Engineer: The target is the bacterial cell wall hydrolase CwlJ: MYRGEKMSRIAYNQREVDLLARLIRAEAVGEGDEGMLLVGNVVVNRVAAQCDVFRDVTSITEAIYQKNAFAGVESPLFQGPANTKEKELAQKTIEYYRRSPATYALWFKNPGTNVVCPEKFYGYLAGRFKSHCFYDPGEELRCDF

The starting antibody Fv, with heavy (H:) and light (L:) chains each numbered sequentially, is: VH: QVQLVQSGAEVKKPGSSVKVSCKASGGDIRYFKVSWVRQAPGQGLEWMGWIKPNVGKTNYAQKFQGRVIITADESSNTAYMELNSLKSEDTAVYYCAKLSSSIIVTGDEVIEVQGGIWGQGTMVTVSS VL: DIVLTQTPLSLPVSLGDQASISCRSSQSLLDIFGDNYLHWYLQKPGQSPKLLIYKASNRASGVPDRFSGSGSGTDFTLKISRVEAEDLGVYFCSQDPGLKATTFGAGTKLELK

Computed backbone of the complex, before any changes:
Amino acid sequence: MYRGEKMSRIAYNQREVDLLARLIRAEAVGEGDEGMLLVGNVVVNRVAAQCDVFRDVTSITEAIYQKNAFAGVESPLFQGPANTKEKELAQKTIEYYRRSPATYALWFKNPGTNVVCPEKFYGYLAGRFKSHCFYDPGEELRCDF
Amino acid sequence: QVQLVQSGAEVKKPGSSVKVSCKASGGDIRYFKVSWVRQAPGQGLEWMGWIKPNVGKTNYAQKFQGRVIITADESSNTAYMELNSLKSEDTAVYYCAKLSSSIIVTGDEVIEVQGGIWGQGTMVTVSS
Amino acid sequence: DIVLTQTPLSLPVSLGDQASISCRSSQSLLDIFGDNYLHWYLQKPGQSPKLLIYKASNRASGVPDRFSGSGSGTDFTLKISRVEAEDLGVYFCSQDPGLKATTFGAGTKLELK
């Protein structure tokens, strides 16, 4: 039972916990639990960010299905309900999980084998975890999360 | 289909307060940015502020800072705008609106619900 | 705050005319993904505004093909290819940012000559 907003960064429902769990599985299951948590952090950050870039994103559902937001939506790994462990990881990212390099990240990419993280993507390189590079918004976007 | 239905017209004295309600149907207000816009007789549209209940944030136009309070009650699916210290120039029609688009997932389909949904308006008249 | 300047403020027409309304923004409304966050509304007397065009060029559901929007960055245009009686009223452009104030143009009254 959901008990209140002060236990979480954003409002959500149980379908959205499943949806986020499926996305982080699709994007980062190969990166282990920490990699999945960091990707989940990016998704939740987009909802919380209050940036013009994400002005129309007010829910986890909208963040995940925003046009061209996450390639994982097209993955077979996105299909089918999430399991209990995957949902627990998603729940942590919704509640309070915020960790470097994803603390303020709004984007991530996997640049491929033997490729150093580009310094710039849609934002500026915040750091790397295993295969994923994470990117913070530039100050010009004036995000507040 | 999202609809916004507002409370009825009010007549108020200068110095008093008004609280206008905006009840949503066809969607969960927690996930809306609910904006408030007023229109004085014969004049243009003036933005007052918005609330994003899902992130617990509000933003008020500088002109109304200190006089306006925008809230949402999730249990009744209703947003409210309270304007204090009323003056005669506050006489206007007050609108709530969902100006932004949103996305709804139905089964495997992703459906964009376009924004630009306005309540019917609430006339507030401030006179002695 | 972003200022939207509409021209003309009054546009007298005969039914069947083409009509064109301009909206100029004090700052670019183009985001890094190529969307222009400029919208057009029609308001008839005694009614709420009705969305016509969103994100500069997309017609809202139920809006006839005679309405079209164009422009990018700071300069935007609404066109009506053949004005009908139900098109009379006041047209507003608006911009709706994430963090900053929503603003509206002053309006353009489309009226019969």

Analyst: All structures and binding changes here are computational predictions, not measurements.

Engineer: The first round is H:Lys52→Arg/H:Lys57→Glu/H:Ser100→Asp. Both lysines touch the target's Gln50, H:Lys57 salt-bridges Asp144, and H:Ser100 hydrogen-bonds to Asp56. What happens to binding?

Analyst: Predicted binding falls sharply, and no reliable bound structure emerges. Placing acids beside Asp144 and Asp56 probably causes repulsion, though no single mutation can be blamed.

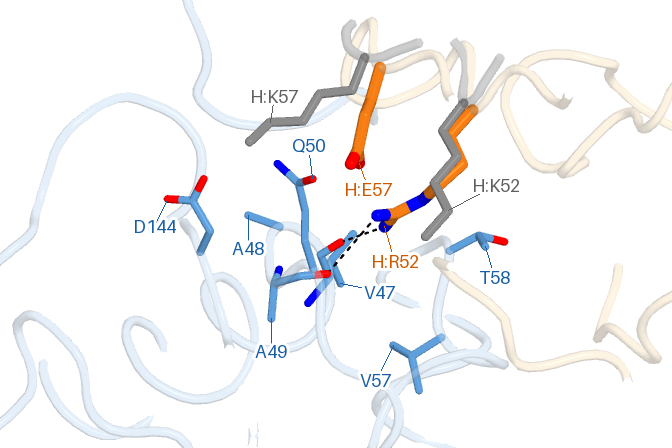
H:Lys52→Arg/H:Lys57→Glu near Gln50 and Asp144, with old side chains gray, new ones orange and target residues blue. Dashes in these pictures mark polar contacts in a single prediction; the discussion ignores those that don't recur across predictions.

Engineer: Which way does binding move with H:Lys52→Arg/H:Ser101→Pro/L:Phe33→Tyr? H:Lys52 bonds to Gln50, H:Ser101 grazes Asp56 and Glu62, and L:Phe33 rests on Val53 and Tyr122.

Analyst: Upward, in the prediction, so this becomes the working design. The arginine hydrogen-bonds to the backbone of Val47 and Val57, and the proline lies against Asp56. The tyrosine keeps the ring contacts, adds Phe54 and hydrogen-bonds to Trp107. Any of them could contribute.

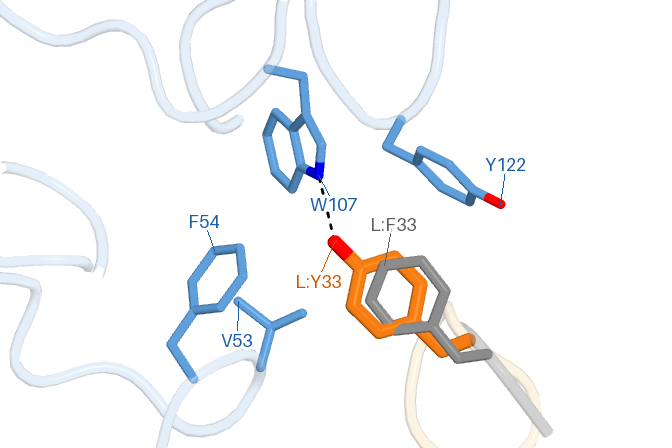
L:Phe33→Tyr among Val53, Phe54, Trp107 and Tyr122.

Engineer: L:Tyr37, in CDR-L1, lies against Arg55. Does L:Tyr37→Asp loosen the hold?

Analyst: Yes, the modelled hold is much weaker, with no dependable placement on the target. An acid might seem to suit arginine, but aspartate probably lacks the ring's reach and flat surface, and Asp56 is nearby.

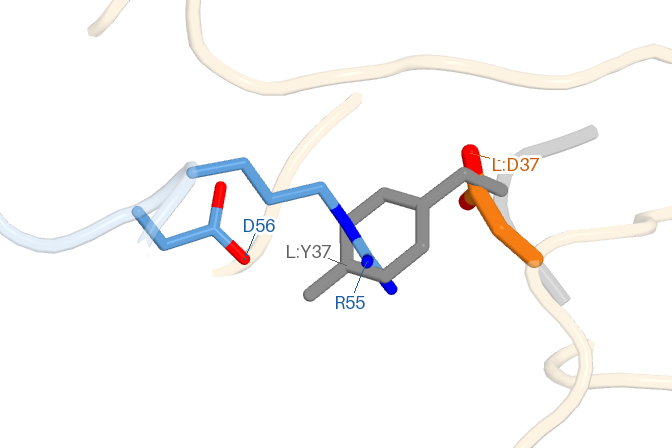
L:Tyr37→Asp beside Arg55 and Asp56.

Engineer: Is the reversal L:Tyr33→Phe likely to gain or lose affinity? It removes the hydroxyl bonded to Trp107.

Analyst: It is expected to lose a great deal. The ring keeps only Tyr122, and L:Gly98 loses its backbone bond to Asp52. This isolates the hydroxyl, which appears to hold the ring in place.

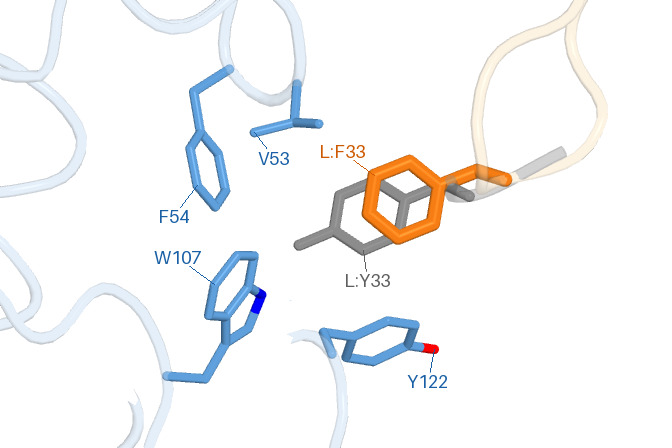
L:Tyr33→Phe near Val53, Phe54, Trp107 and Tyr122.

Engineer: H:Asn54, in CDR-H2, pairs backbone to backbone with Ala11 and hydrogen-bonds to Thr58's backbone. Is binding impaired by H:Asn54→Leu?

Analyst: Yes, severely, as computed. Leucine touches Ala11 and Ser59, but those hydrogen bonds vanish, as does H:Ser100's bond to Asp56. Exposed target backbone here probably needs a polar partner.

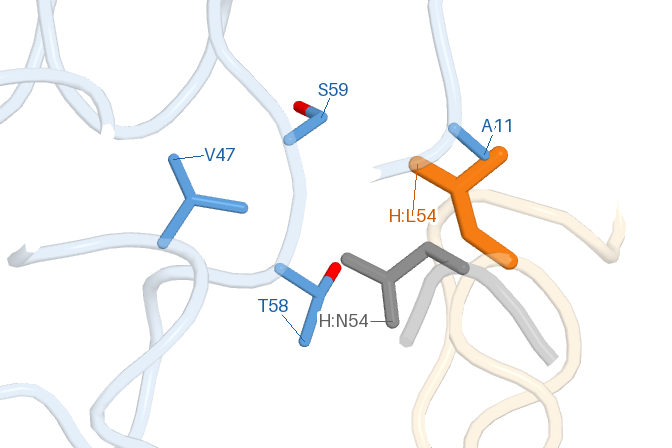
H:Asn54→Leu near Ala11, Thr58 and Ser59.

Engineer: Does L:Tyr33→Glu improve or worsen binding? The tyrosine contacts Val53, Phe54, Tyr122 and Trp107.

Analyst: It worsens predicted binding. Glutamate only brushes Tyr122, and a charge seems a poor match for this largely nonpolar patch. The contacts don't explain why it costs less than phenylalanine.

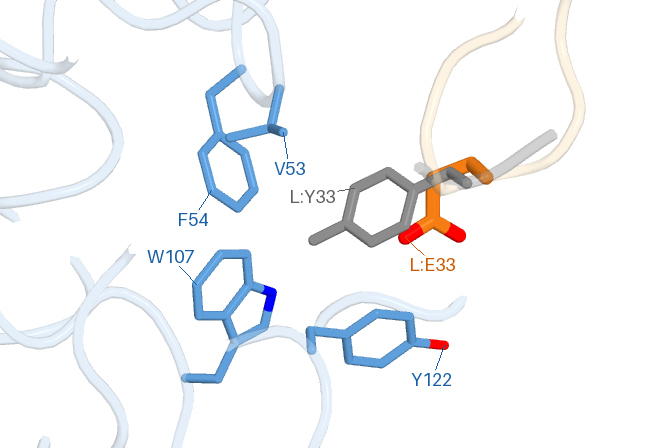
L:Tyr33→Glu near Val53, Trp107 and Tyr122.

Engineer: H:Val34, in CDR-H1, has no lasting contact with the target. What does H:Val34→Ile do?

Analyst: It improves predicted binding and joins the working design. Isoleucine makes no lasting contact either, so the interface offers no explanation. It may support the loop from within.

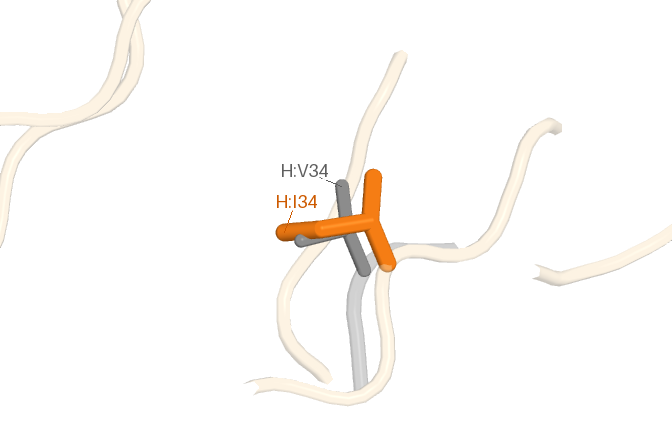
H:Val34→Ile, with no target residue close enough to draw.

Engineer: Back at the ring resting on Arg55, which direction does L:Tyr37→Asn take binding?

Analyst: Steeply downward, by prediction. Asparagine touches and hydrogen-bonds to Arg55, and L:Asp31 gains a salt bridge there, but L:Tyr33 slips off Val53. Polar bonds apparently cannot replace an aromatic face against the arginine's flat, charged end.

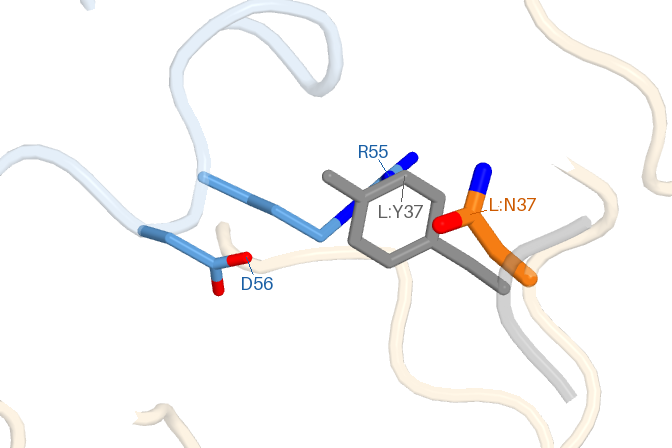
L:Tyr37→Asn beside Arg55 and Asp56.

Engineer: H:Tyr31 lies against Ala11, Tyr12 and Ser59, and hydrogen-bonds to Glu16 and the backbone of Tyr12 and Thr58. Does H:Tyr31→Lys reduce the hold?

Analyst: Yes, the expected hold is greatly reduced. Lysine salt-bridges Glu16 and keeps Thr58 and Ser59, but lets go of Ala11 and Tyr12. The ring's broad fit seems worth more than a charge pair.

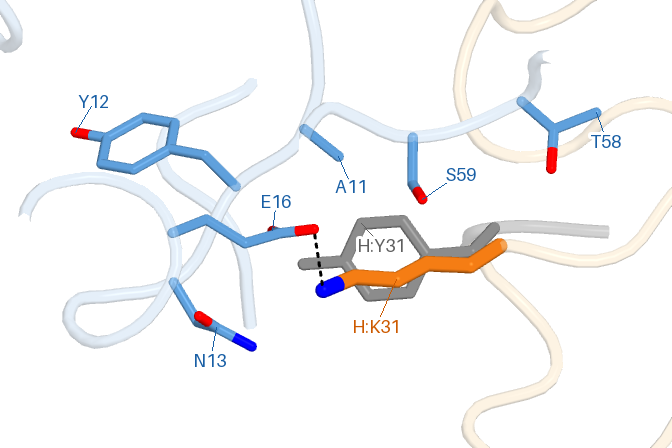
H:Tyr31→Lys near Ala11, Tyr12, Glu16, Thr58 and Ser59.

Engineer: H:Gly116, in CDR-H3, makes no steady contact. Should H:Gly116→Ala gain or lose affinity?

Analyst: It gains predicted affinity and enters the working design. Alanine also stays off the target. Elsewhere, H:Arg52 meets Thr58, H:Asn54 meets Ala11 and L:Asp31 meets Val53, while bonds from H:Ile103 to Glu62 and L:Gly98 to Asp52 disappear. That trade gives no clear reason, though alanine may stiffen the loop.

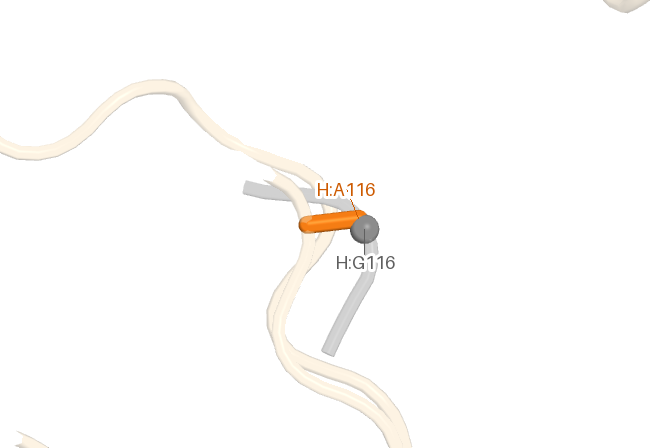
H:Gly116→Ala, with no target residue within drawing range.

Engineer: L:Tyr33 now sits on Val53 and Tyr122, still bonded to Trp107. Does binding suffer with L:Tyr33→Ala?

Analyst: Yes, heavily, in the model. Alanine makes no lasting contact, and even H:Arg52 and H:Lys57 lose contacts. This suggests the tyrosine helps position the whole antibody.

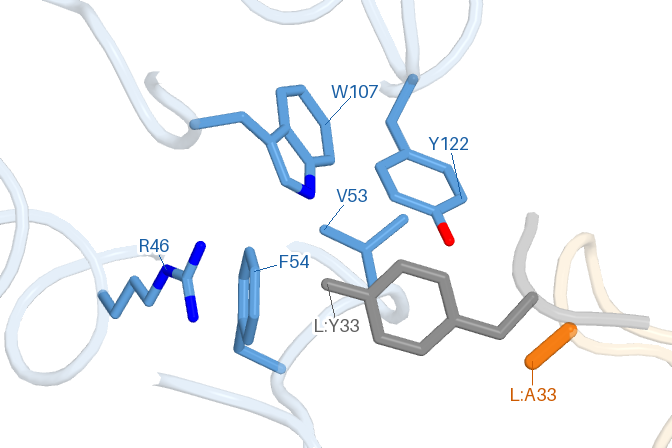
L:Tyr33→Ala near Val53, Trp107 and Tyr122.

Engineer: L:Pro97, in CDR-L3, only skims Arg55. Is L:Pro97→Tyr better or worse for binding?

Analyst: Far worse, as predicted. Tyrosine also just skims Arg55, while H:Arg52 comes off Gln50 and Thr58, and H:Asn54 loses its backbone pairing with Ala11. The bulky ring may shift how the antibody sits.

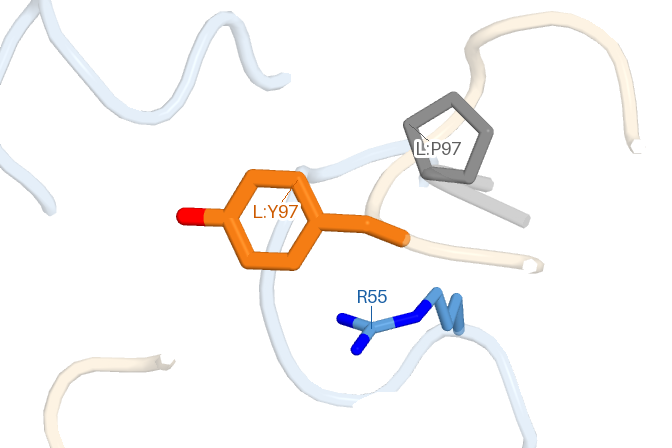
L:Pro97→Tyr beside Arg55.

Engineer: Next is H:Tyr31→Val/H:Lys33→Trp/H:Val110→Tyr. H:Tyr31 spans Ala11 to Asn13 plus Thr58 and Ser59, H:Lys33 grazes Arg55, Asp56 and Thr58, and H:Val110 rests on Tyr65. And binding?

Analyst: Computed binding is strongly impaired. Tryptophan settles against Arg55 and Thr58, but the valine keeps only Thr58 and Ser59, and the new tyrosine leaves Tyr65. Losing H:Tyr31 is a plausible cause, given the lysine result, but is not isolated here.

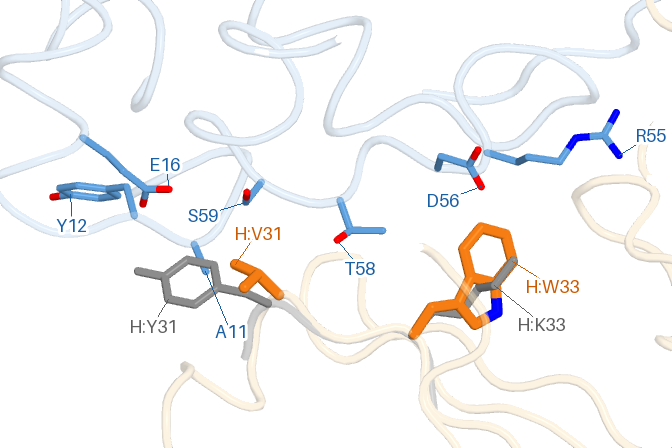
H:Tyr31→Val/H:Lys33→Trp near Ala11, Tyr12, Arg55, Thr58 and Ser59.

Engineer: L:Asp31 touches Val53 and sits close to the like-charged Asp52. Where does L:Asp31→His move binding?

Analyst: Downward, the model says. Histidine touches and hydrogen-bonds to Asp52 and Arg55, but L:Ile32 loses its backbone bond to Asp52, and H:Tyr31 its bond to Asn13. Those losses may outweigh relief of the repulsion.

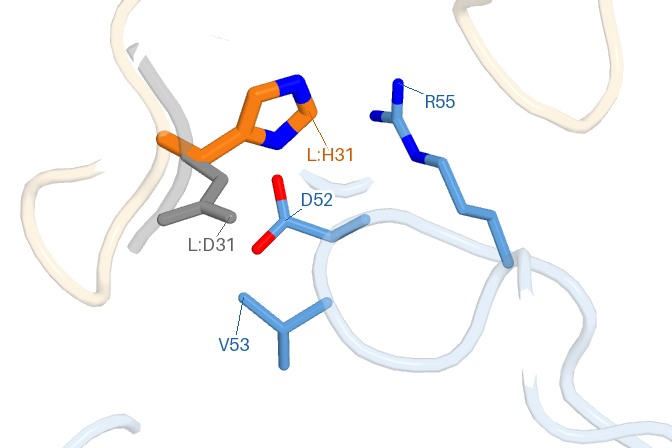
L:Asp31→His near Asp52, Val53 and Arg55.

Engineer: Does L:Asp31→Tyr/L:Tyr37→Arg/L:Gly98→Asp weaken the hold? L:Asp31 touches Val53, L:Tyr37 lies on Arg55, and L:Gly98 brushes Gln50 and Arg55.

Analyst: Yes, the predicted hold is far weaker. The new tyrosine meets Asp52, while the aspartate hardly engages. Arginine salt-bridges Asp56 and bonds to the backbone of Asp52 and Val53, but brings positive charge beside Arg55. The loss fits the other L:Tyr37 replacements, although the causes can't be separated.

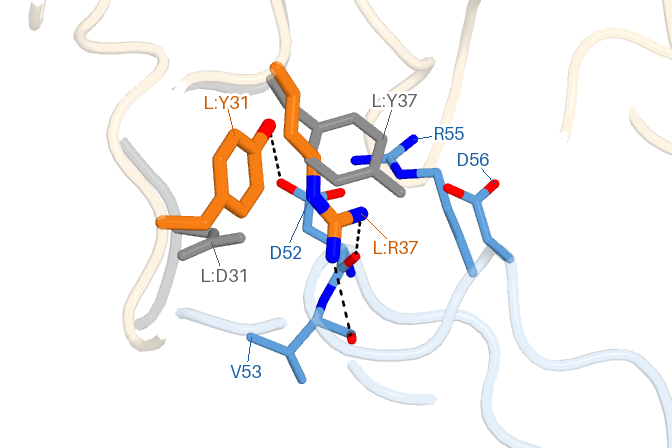
L:Asp31→Tyr/L:Tyr37→Arg near Asp52, Val53, Arg55 and Asp56.

Engineer: Would H:Asn54→His/L:Pro97→Asp gain or lose affinity? H:Asn54 bonds to the backbone of Ala11 and Thr58, and L:Pro97 skims Arg55.

Analyst: It is expected to gain, and becomes the working design. Histidine keeps the Ala11 pairing, hydrogen-bonds to Val47's backbone and rests on Val47 and Thr58. H:Arg52 trades its bonds to Val47 and Val57 for Arg55's backbone. The aspartate lightly touches Arg55 and Arg142, where negative charge may help. Neither mutation can be credited alone.

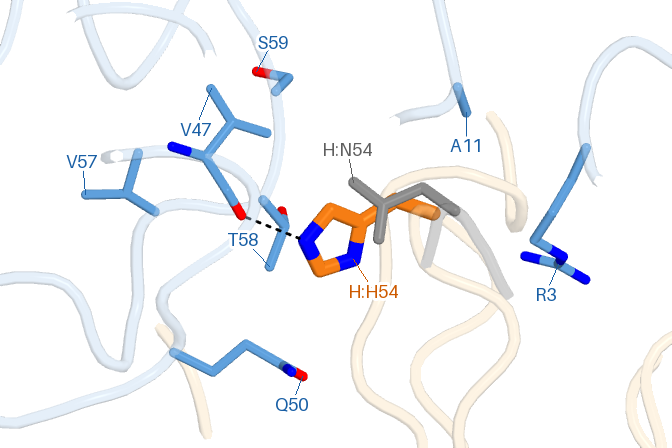
H:Asn54→His near Ala11, Val47 and Thr58.

Engineer: Which design is best overall?

Analyst: That one, predicted to bind far better than the start, with a confidently modelled interface. It carries H:Val34→Ile/H:Lys52→Arg/H:Asn54→His/H:Ser101→Pro/H:Gly116→Ala/L:Phe33→Tyr/L:Pro97→Asp.

Its sequence is: VH: QVQLVQSGAEVKKPGSSVKVSCKASGGDIRYFKISWVRQAPGQGLEWMGWIRPHVGKTNYAQKFQGRVIITADESSNTAYMELNSLKSEDTAVYYCAKLSPSIIVTGDEVIEVQGAIWGQGTMVTVSS VL: DIVLTQTPLSLPVSLGDQASISCRSSQSLLDIYGDNYLHWYLQKPGQSPKLLIYKASNRASGVPDRFSGSGSGTDFTLKISRVEAEDLGVYFCSQDDGLKATTFGAGTKLELK

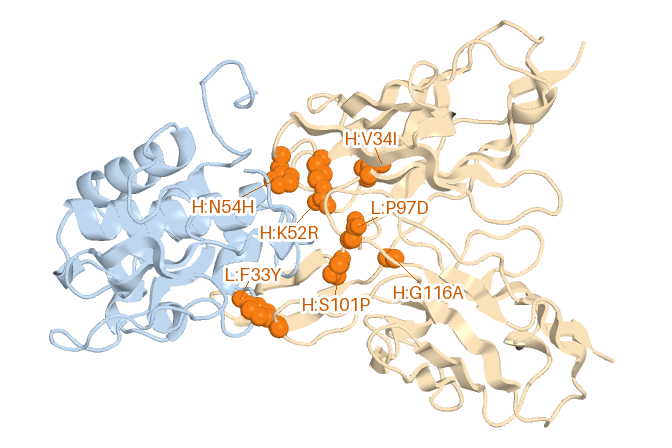
The final complex, with the target pale blue, the binder pale orange and side chains that differ from the start as orange spheres.

Engineer: What does this target want from a binder?

Analyst: The predictions favor tyrosines as anchors: L:Tyr33 against Val53 and Tyr122 with its hydroxyl on Trp107, L:Tyr37 against Arg55, and H:Tyr31 across Ala11, Tyr12 and Ser59. In CDR-H2 they favor hydrogen-bond donors, with H:Arg52 at Gln50, H:His54 beside exposed backbone and H:Lys57 at Asp144. Nonpolar H:Val105 and H:Val110 cover Tyr65, and the small additions at H:Ile34 and H:Ala116 help without steady target contact.

They disfavor leucine in place of H:Asn54, a bulky ring replacing L:Pro97, histidine replacing L:Asp31 and, less certainly, new heavy-chain acids facing Asp56 and Asp144. Above all, they argue against giving up an anchoring tyrosine, even for a new hydrogen bond or salt bridge.